Substitutions in a nanobody against a Dovyalis caffra TF-B3 domain-containing protein

The target was a TF-B3 domain-containing protein from Dovyalis caffra, possibly just one domain of it: MLVFSKELKDTDLRVRFSFPTSSLRHLDFGGNNFVDLYVKDSSDELRVIRCRKRDGEYDKPVLSKGWLQFVSDYNLRVADKVVLLREDDPHLGSQFRIEAKRKIILYGEETWGDVARDN

The starting nanobody was: EVQLVESGGGQVETGGSLRLSCQASGSFFDDDSLAWFRQRPGKEREFVATIPGNGGGATYGSSVKGRFTISRDNAKSTVYLQMNSLKPEDTAVYYCYANVNGVQSWGQGTQVTVSS

In silico complex, binder last:
Amino acid sequence: MLVFSKELKDTDLRVRFSFPTSSLRHLDFGGNNFVDLYVKDSSDELRVIRCRKRDGEYDKPVLSKGWLQFVSDYNLRVADKVVLLREDDPHLGSQFRIEAKRKIILYGEETWGDVARDN
Amino acid sequence: EVQLVESGGGQVETGGSLRLSCQASGSFFDDDSLAWFRQRPGKEREFVATIPGNGGGATYGSSVKGRFTISRDNAKSTVYLQMNSLKPEDTAVYYCYANVNGVQSWGQGTQVTVSS
Repeated sequence: MLVFSKELKDTDLRVRFSFPTSSLRHLDFGGNNFVDLYVKDSSDELRVIRCRKRDGEYDKPVLSKGWLQFVSDYNLRVADKVVLLREDDPHLGSQFRIEAKRKIILYGEETWGDVARDN
Repeated sequence: EVQLVESGGGQVETGGSLRLSCQASGSFFDDDSLAWFRQRPGKEREFVATIPGNGGGATYGSSVKGRFTISRDNAKSTVYLQMNSLKPEDTAVYYCYANVNGVQSWGQGTQVTVSS
């Protein structure tokens, strides 16, 4: 199940990733300031990425702890796309996956390609 | 470095309860998260529950929500997993997990066996 697909802006790469408003239905803060997401990346590495509320009433939650390390490991750039998925299996439970995509030219056409881990 | 030691596993009948403990030592702080994973026979490790540090909300895997409760005692550097209404499909090795500054730590695991 798709949680979000977002093209990265400069601030997402330098400071914090603003969590898309339409995707907040997938999170339950339960009156707390943050939740930790346990996600598997395309290299099968398990990561912890924190989603935290900000102090402003109208401020979107952000990905914080763990996010910039993911950016660094995949050498993400402005206009790359990050896809967060949740797989719900009634027999296995739920599991998050995170993927990074980049525009490439394939047979003269622009398409989304996978980003490989840089380090 | 963080070292994690699980305890409290054992055998219990369907519908029963167990309480698992995970004691953390080393460079583990109050704002660091700790999670339980489990590995059922022939399956990959799967997320069970996590309790983040100060100000964070506990979250649960869909198969255990409403039956399992995770809690934390920072004075003892210990995280607990209260497992109620146990089912045979909860039979697994339960692992404690932490990721501190990008360094993953796993415990040795504790076996839980739920008999029908």

Numbering runs sequentially along each chain, without an antibody scheme. The site lay mostly on target strands, where Phe34, Tyr38, Leu46 and Val48 offered packing surface alongside charged Asp36, Lys40, Arg50 and Lys65. The binder met it with all three CDRs and part of its framework. All structures and binding effects were computed with a model, and none was measured.

The first mutant was Tyr97His, in CDR3, where tyrosine had rested against target Tyr38 and Leu46. Computed binding went up, making this the reference, the best design so far and the base for further substitutions. Histidine kept the Leu46 contact. Binder Ser33 lost its hydrogen bond to target Arg50, but binder Asp31 gained salt bridges to target Arg50 and Lys65. The smaller ring may have let CDR1 settle differently.

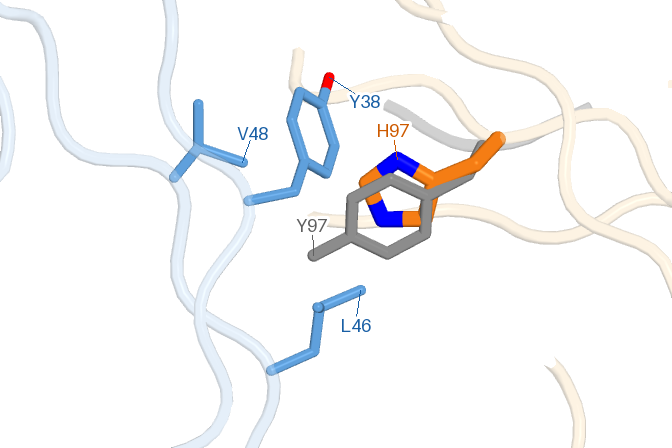
Tyr97His, with the old side chain gray, the new one orange, and target Tyr38, Leu46 and Val48 blue. In every panel, a dashed line is a polar contact in that particular model; the discussion ignores those that don't recur across predictions.

Next came Pro52Gly and Thr59Asn in CDR2 with Asn99Asp in CDR3. The old residues had packed against target Phe34, Val35 and Val48, respectively. This mutant outperformed the reference in silico and replaced it. Positions 52 and 59 now only grazed the target, while Asp99 kept Val48 and added a salt bridge and a backbone hydrogen bond to target Lys65. That lysine traded its salt bridge with binder Asp31 for a hydrogen bond with binder Ser33, which also regained target Arg50. The new charge pair plausibly helped, though no substitution was isolated here.

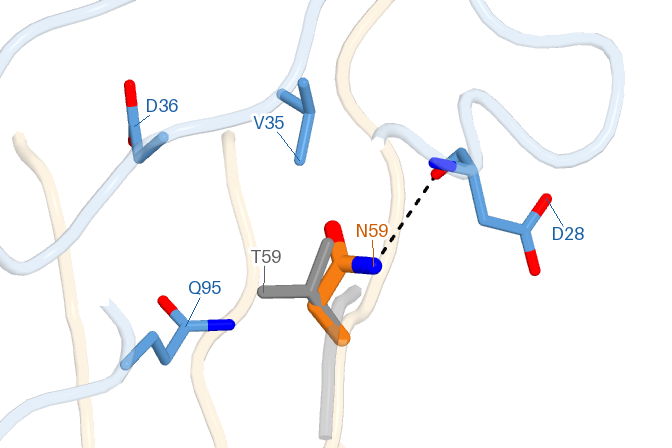
Thr59Asn beside target Asp28, Val35, Asp36 and Gln95.

Asn101Asp changed a CDR3 residue with no stable target contact. Computed binding went down. Aspartate found no partner either, so the contacts did not explain the loss.

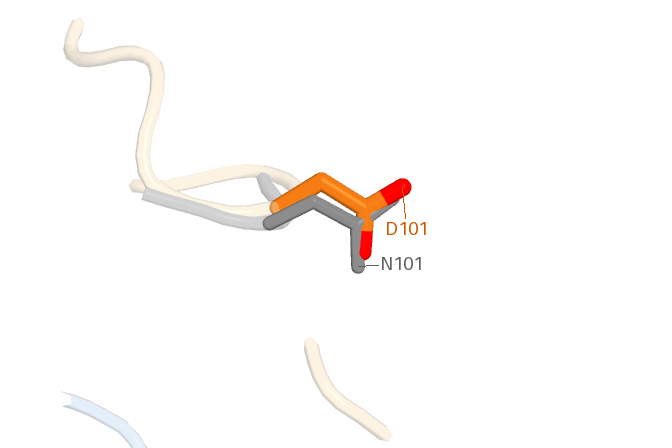
Asn101Asp, with no target residue near enough to draw.

Asn59Ser was paired with Gln104Tyr. Asn59 had brushed target Asp28, Val35 and Gln95, and Gln104, in CDR3, had hydrogen-bonded to the backbone of target Leu46. The pair underperformed badly in silico. Serine stayed marginal, while tyrosine lay against target Arg47 and Val48 and bonded to the latter's backbone. Binder Asp99 lost its packing on Val48, so the ring may have crowded it.

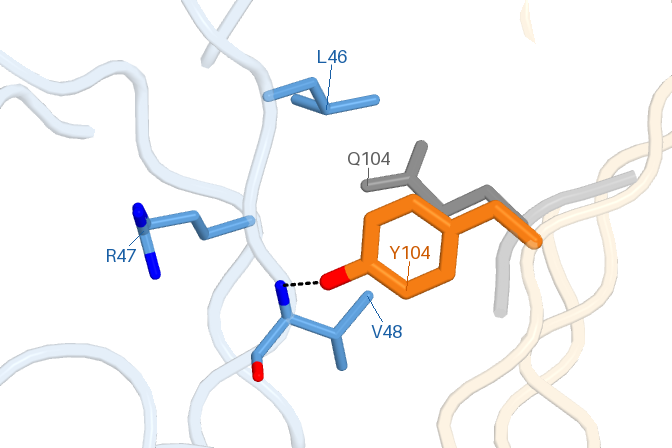
Gln104Tyr beside target Leu46, Arg47 and Val48.

Asp31Glu lengthened a CDR1 residue that had a salt bridge to target Arg50 and backbone hydrogen bonds to target Arg50 and Lys65. Computed binding was about level, and the reference stayed. Glutamate kept only the backbone bonds, suggesting that this salt bridge contributed little.

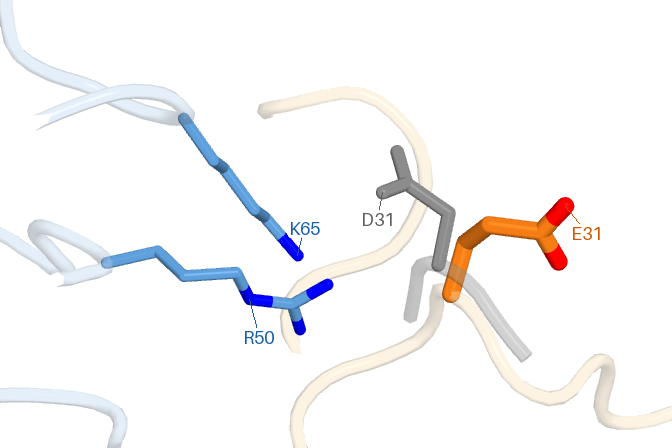
Asp31Glu with target Arg50 and Lys65.

Leu34Phe, Asn59His and Gln104Val altered all three CDRs. Leu34 had skimmed target Tyr38, Asn59 had only light contacts, and Gln104 had held the backbone of target Leu46. Computed binding fell steeply. The binder could not be placed reliably, leaving the cause open, although a valine side chain cannot hydrogen-bond as glutamine does.

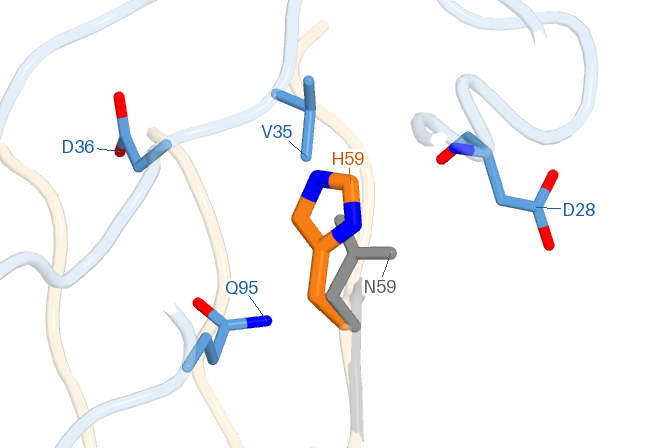
Asn59His, laid onto the earlier pose, near target Asp28, Val35, Asp36 and Gln95.

Asp31Phe put a ring where aspartate had engaged target Arg50 and Lys65. It underperformed in silico. Only the backbone bond to Arg50 survived, and binder Ser33 also lost target Lys65. Since glutamate had shed the salt bridge harmlessly, the lost bonds to the lysine were the likelier cost.

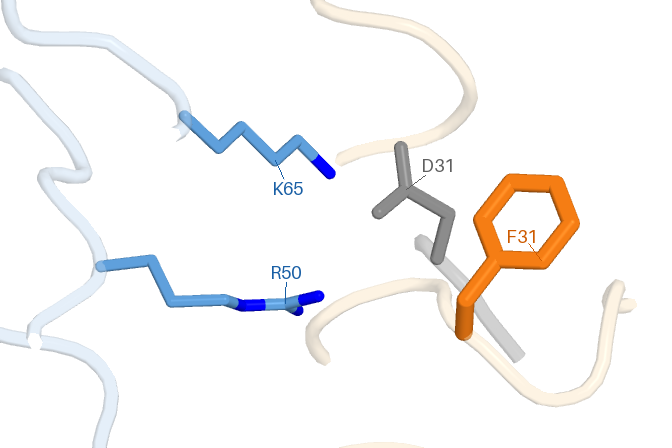
Asp31Phe with target Arg50 and Lys65.

In CDR2, Thr50Val, Gly56Leu and Asn59Arg came together. Thr50 had packed against and hydrogen-bonded to target Tyr38, Gly56 had grazed target Asn32 and Phe34, and Asn59 had sat loosely by target Val35. The mutant underperformed by a wide margin in silico. In a shifted pose, valine kept the packing without the hydrogen bond, leucine hardly reached Asn32, and arginine met target Gly93 and Gln95. Despite some new contacts elsewhere, binder Ser33 lost target Arg50 and Lys65. Those losses and the missing hydroxyl may both have mattered.

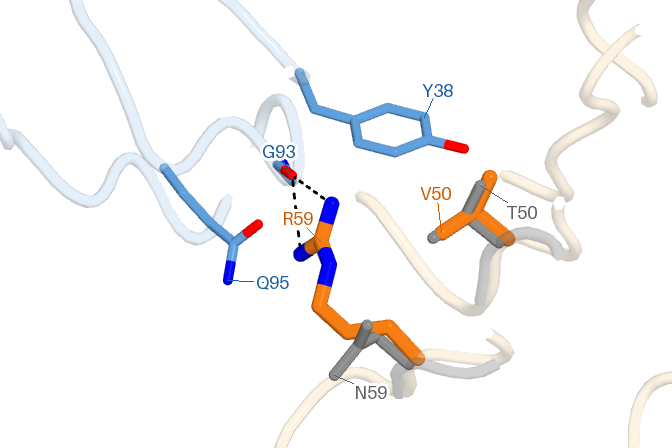
Asn59Arg and Thr50Val with target Tyr38, Gly93 and Gln95, the old binder laid onto the new pose.

Gly52Tyr added bulk where glycine had lightly touched target Phe34 and Asp36. Computed binding went down sharply. Tyrosine packed against both and bonded to the Asp36 backbone, but binder Asp31, Ser33 and Asp99 all lost hydrogen bonds to target Lys65. Local packing apparently came at the expense of a more valuable network.

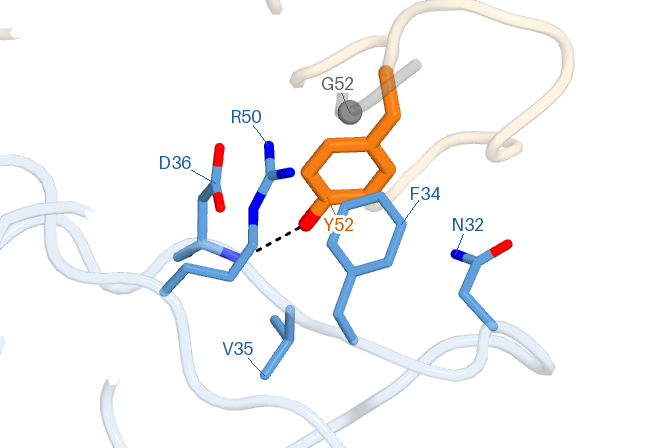
Gly52Tyr among target Asn32, Phe34, Val35, Asp36 and Arg50.

Phe29Ser and Gly56Asn replaced a CDR1 residue with no lasting contact and the glycine near target Asn32 and Phe34. Computed binding went up, and this became the reference. Ser29 remained unengaged, while Asn56 rested on Phe34 and binder Gly57 gained a backbone bond to Asn32. Target Arg50 switched from binder Asp31 to backbone bonds with binder Asp30 and Asp32. Either the CDR2 packing or the rearranged CDR1 could have been responsible.

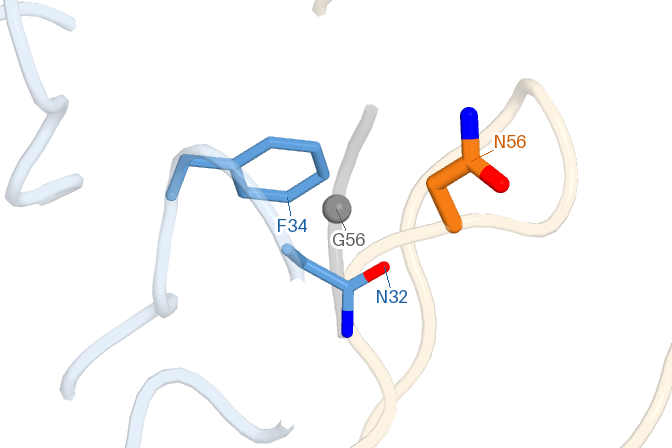
Gly56Asn beside target Asn32 and Phe34.

Asp31Met, Asn56Phe and Asp99His followed. Both aspartates had bonded to target Lys65, Asp99 also touching target Val48, and Asn56 had leaned on target Phe34. There was a large drop in computed binding, with no dependable pose. Removing two acids near the lysine was a plausible cause.

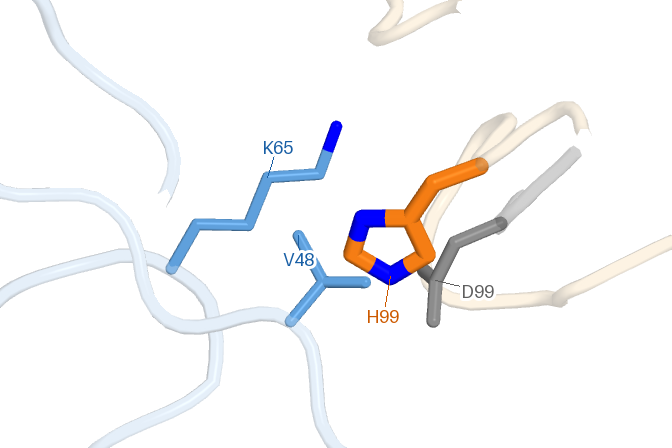
Asp99His with target Val48 and Lys65.

Ala35Ile enlarged a CDR1 residue that sat against target Tyr38. It strongly underperformed in silico. Isoleucine reached target Leu46 too, but the binder moved. Its Asp31 regained salt bridges, while its Asp30 and Asp32 lost target Arg50 and its Ser33 lost target Lys65. The branched side chain probably did not fit the earlier arrangement.

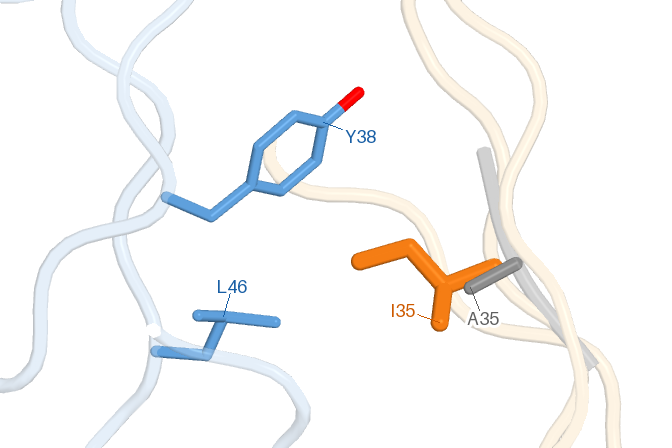
Ala35Ile with target Tyr38 and Leu46, the old binder laid onto the new pose.

Asp99Thr removed the acid that paired with target Lys65 and packed against target Val48. Computed binding declined. Threonine lost the lysine and only brushed the valine, and binder Asp30 and Gly57 lost backbone bonds. This single substitution supported a role for the charge pair.

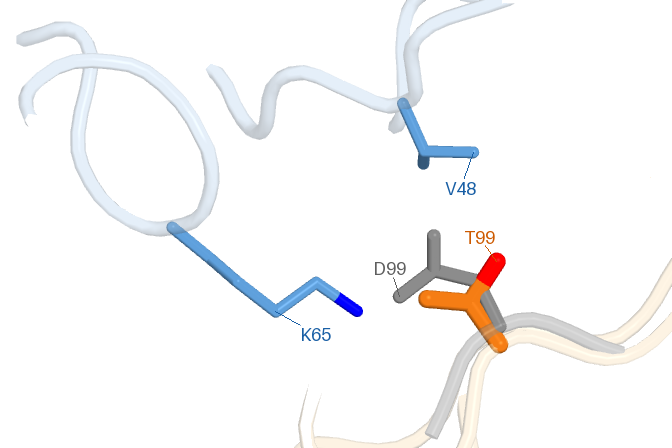
Asp99Thr with target Val48 and Lys65.

His97Asp changed a residue by then in light contact with target Tyr38, Leu46 and Val48. In silico, the mutant fell far below the reference, and no trustworthy pose emerged. A carboxylate would probably be costly to strip of water beside this largely nonpolar patch.

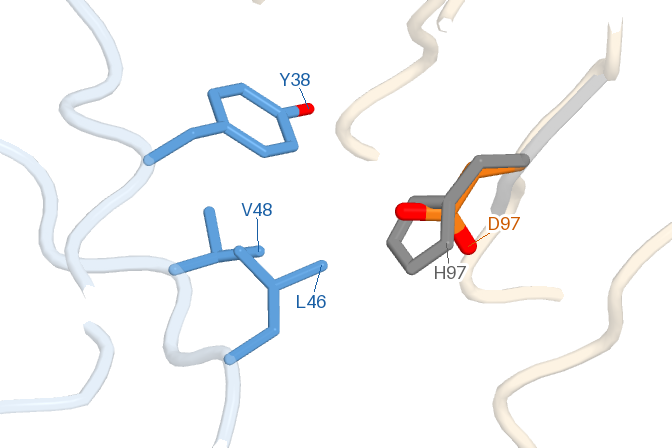
His97Asp, laid onto the earlier pose, near target Tyr38, Leu46 and Val48.

Ser33Tyr came with Asn56Asp. Ser33 had hydrogen-bonded to target Asp36, Arg50 and Lys65, and Asn56 had touched target Phe34. Computed binding went far down, and the pose was uncertain. Tyrosine may have been too large for the serine's polar niche, though the new charge could also have hurt.

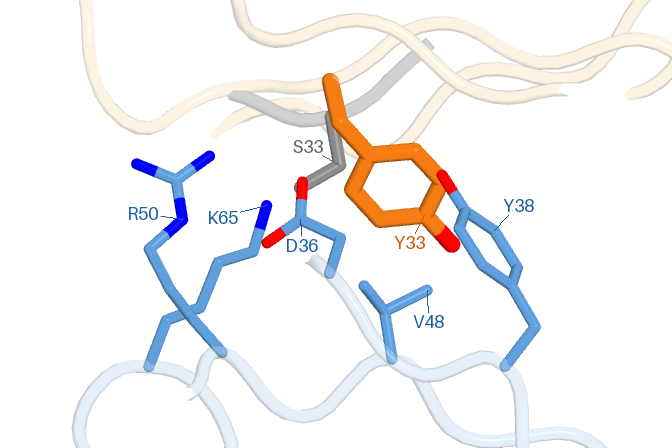
Ser33Tyr, laid onto the earlier pose, near target Asp36, Tyr38, Val48, Arg50 and Lys65.

Asn56Lys and Asn59Thr replaced one asparagine resting on target Phe34 and another that now touched target Val35 and bonded to the backbone of target Asp28. Computed binding hardly moved, so the reference was retained. Lysine kept Phe34, threonine packed against target Phe29 and Val35, and binder Gly57 lost its bond to target Asn32. The packing may have offset the missing hydrogen bonds.

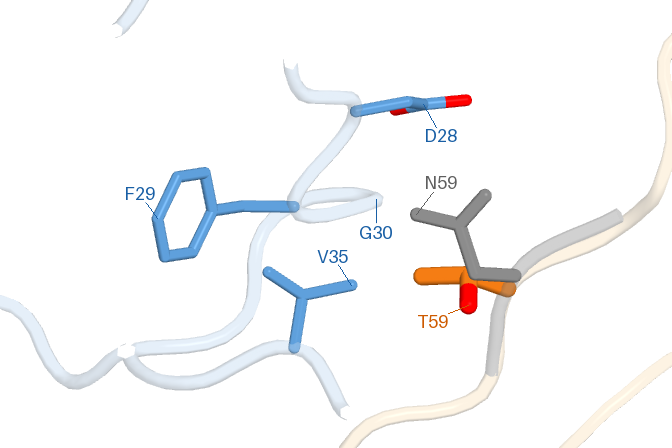
Asn59Thr beside target Asp28, Phe29, Gly30 and Val35.

Asp30Ser and Ser33Gly trimmed CDR1, where Asp30 had a backbone bond to target Arg50 and Ser33 linked target Asp36, Arg50 and Lys65. The mutant underperformed heavily in silico and could not be positioned with confidence. Losing the Ser33 hydroxyl, and loosening the loop with glycine, was a likely reason.

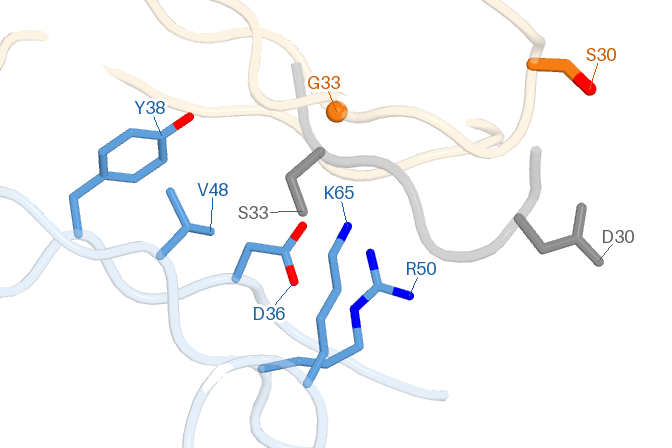
Ser33Gly and Asp30Ser with target Asp36, Tyr38, Val48, Arg50 and Lys65.

Asp30Ser was also combined with Ala35Gln, at residues that had contacted target Arg50 and Tyr38, respectively. Computed binding went down. The pose shifted, Ser30 had no stable partner, and glutamine lay on target Leu46 instead of Tyr38. Binder Asp31 regained salt bridges, but binder Ser33 lost target Asp36 and Lys65. As with isoleucine, bulk at position 35 may have displaced CDR1.

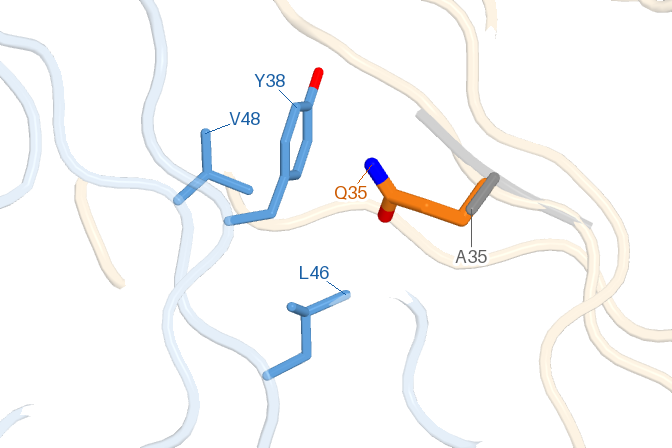
Ala35Gln with target Tyr38, Leu46 and Val48, the old binder laid onto the new pose.

The best design carried Phe29Ser, Pro52Gly, Gly56Asn, Thr59Asn, Tyr97His and Asn99Asp, and far outperformed the start in silico: EVQLVESGGGQVETGGSLRLSCQASGSFSDDDSLAWFRQRPGKEREFVATIGGNGNGANYGSSVKGRFTISRDNAKSTVYLQMNSLKPEDTAVYYCHADVNGVQSWGQGTQVTVSS

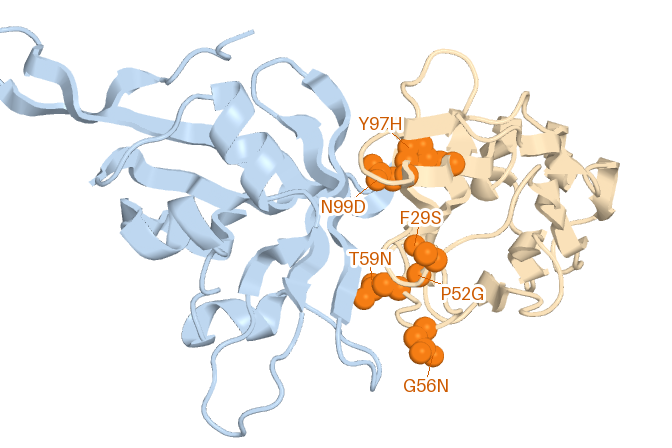
The final complex, with the target pale blue, the binder pale orange, and side chains that differ from the start as orange spheres.

The predictions favored a binder that satisfied the target's charged cluster of Asp36, Arg50 and Lys65. On the binder, that meant a small hydroxyl side chain at 33, aspartate at 99, and backbone hydrogen bonds from 30 to 32, with either acid acceptable at 31. Target Tyr38 and Leu46 were covered by the binder's small Ala35, hydrogen-bonding Thr50 and framework aromatics Phe37, Phe47 and Trp106, with histidine preferred at 97 and Gln104 bonding to the target backbone. Those framework aromatics were never varied, nor were the salt bridges from binder Glu44 to target Lys40 and binder Lys65 to target Asp28.

Binder positions 56 and 59 seemed more permissive, accepting either two asparagines or lysine with threonine. The predictions disfavored extra bulk at 35, tyrosine at 52, phenylalanine at 31, aspartate at 97 or 101, and every mutant that replaced Ser33 or Asp99. Added packing repeatedly failed to raise computed binding when hydrogen bonds to target Lys65 were lost along with it.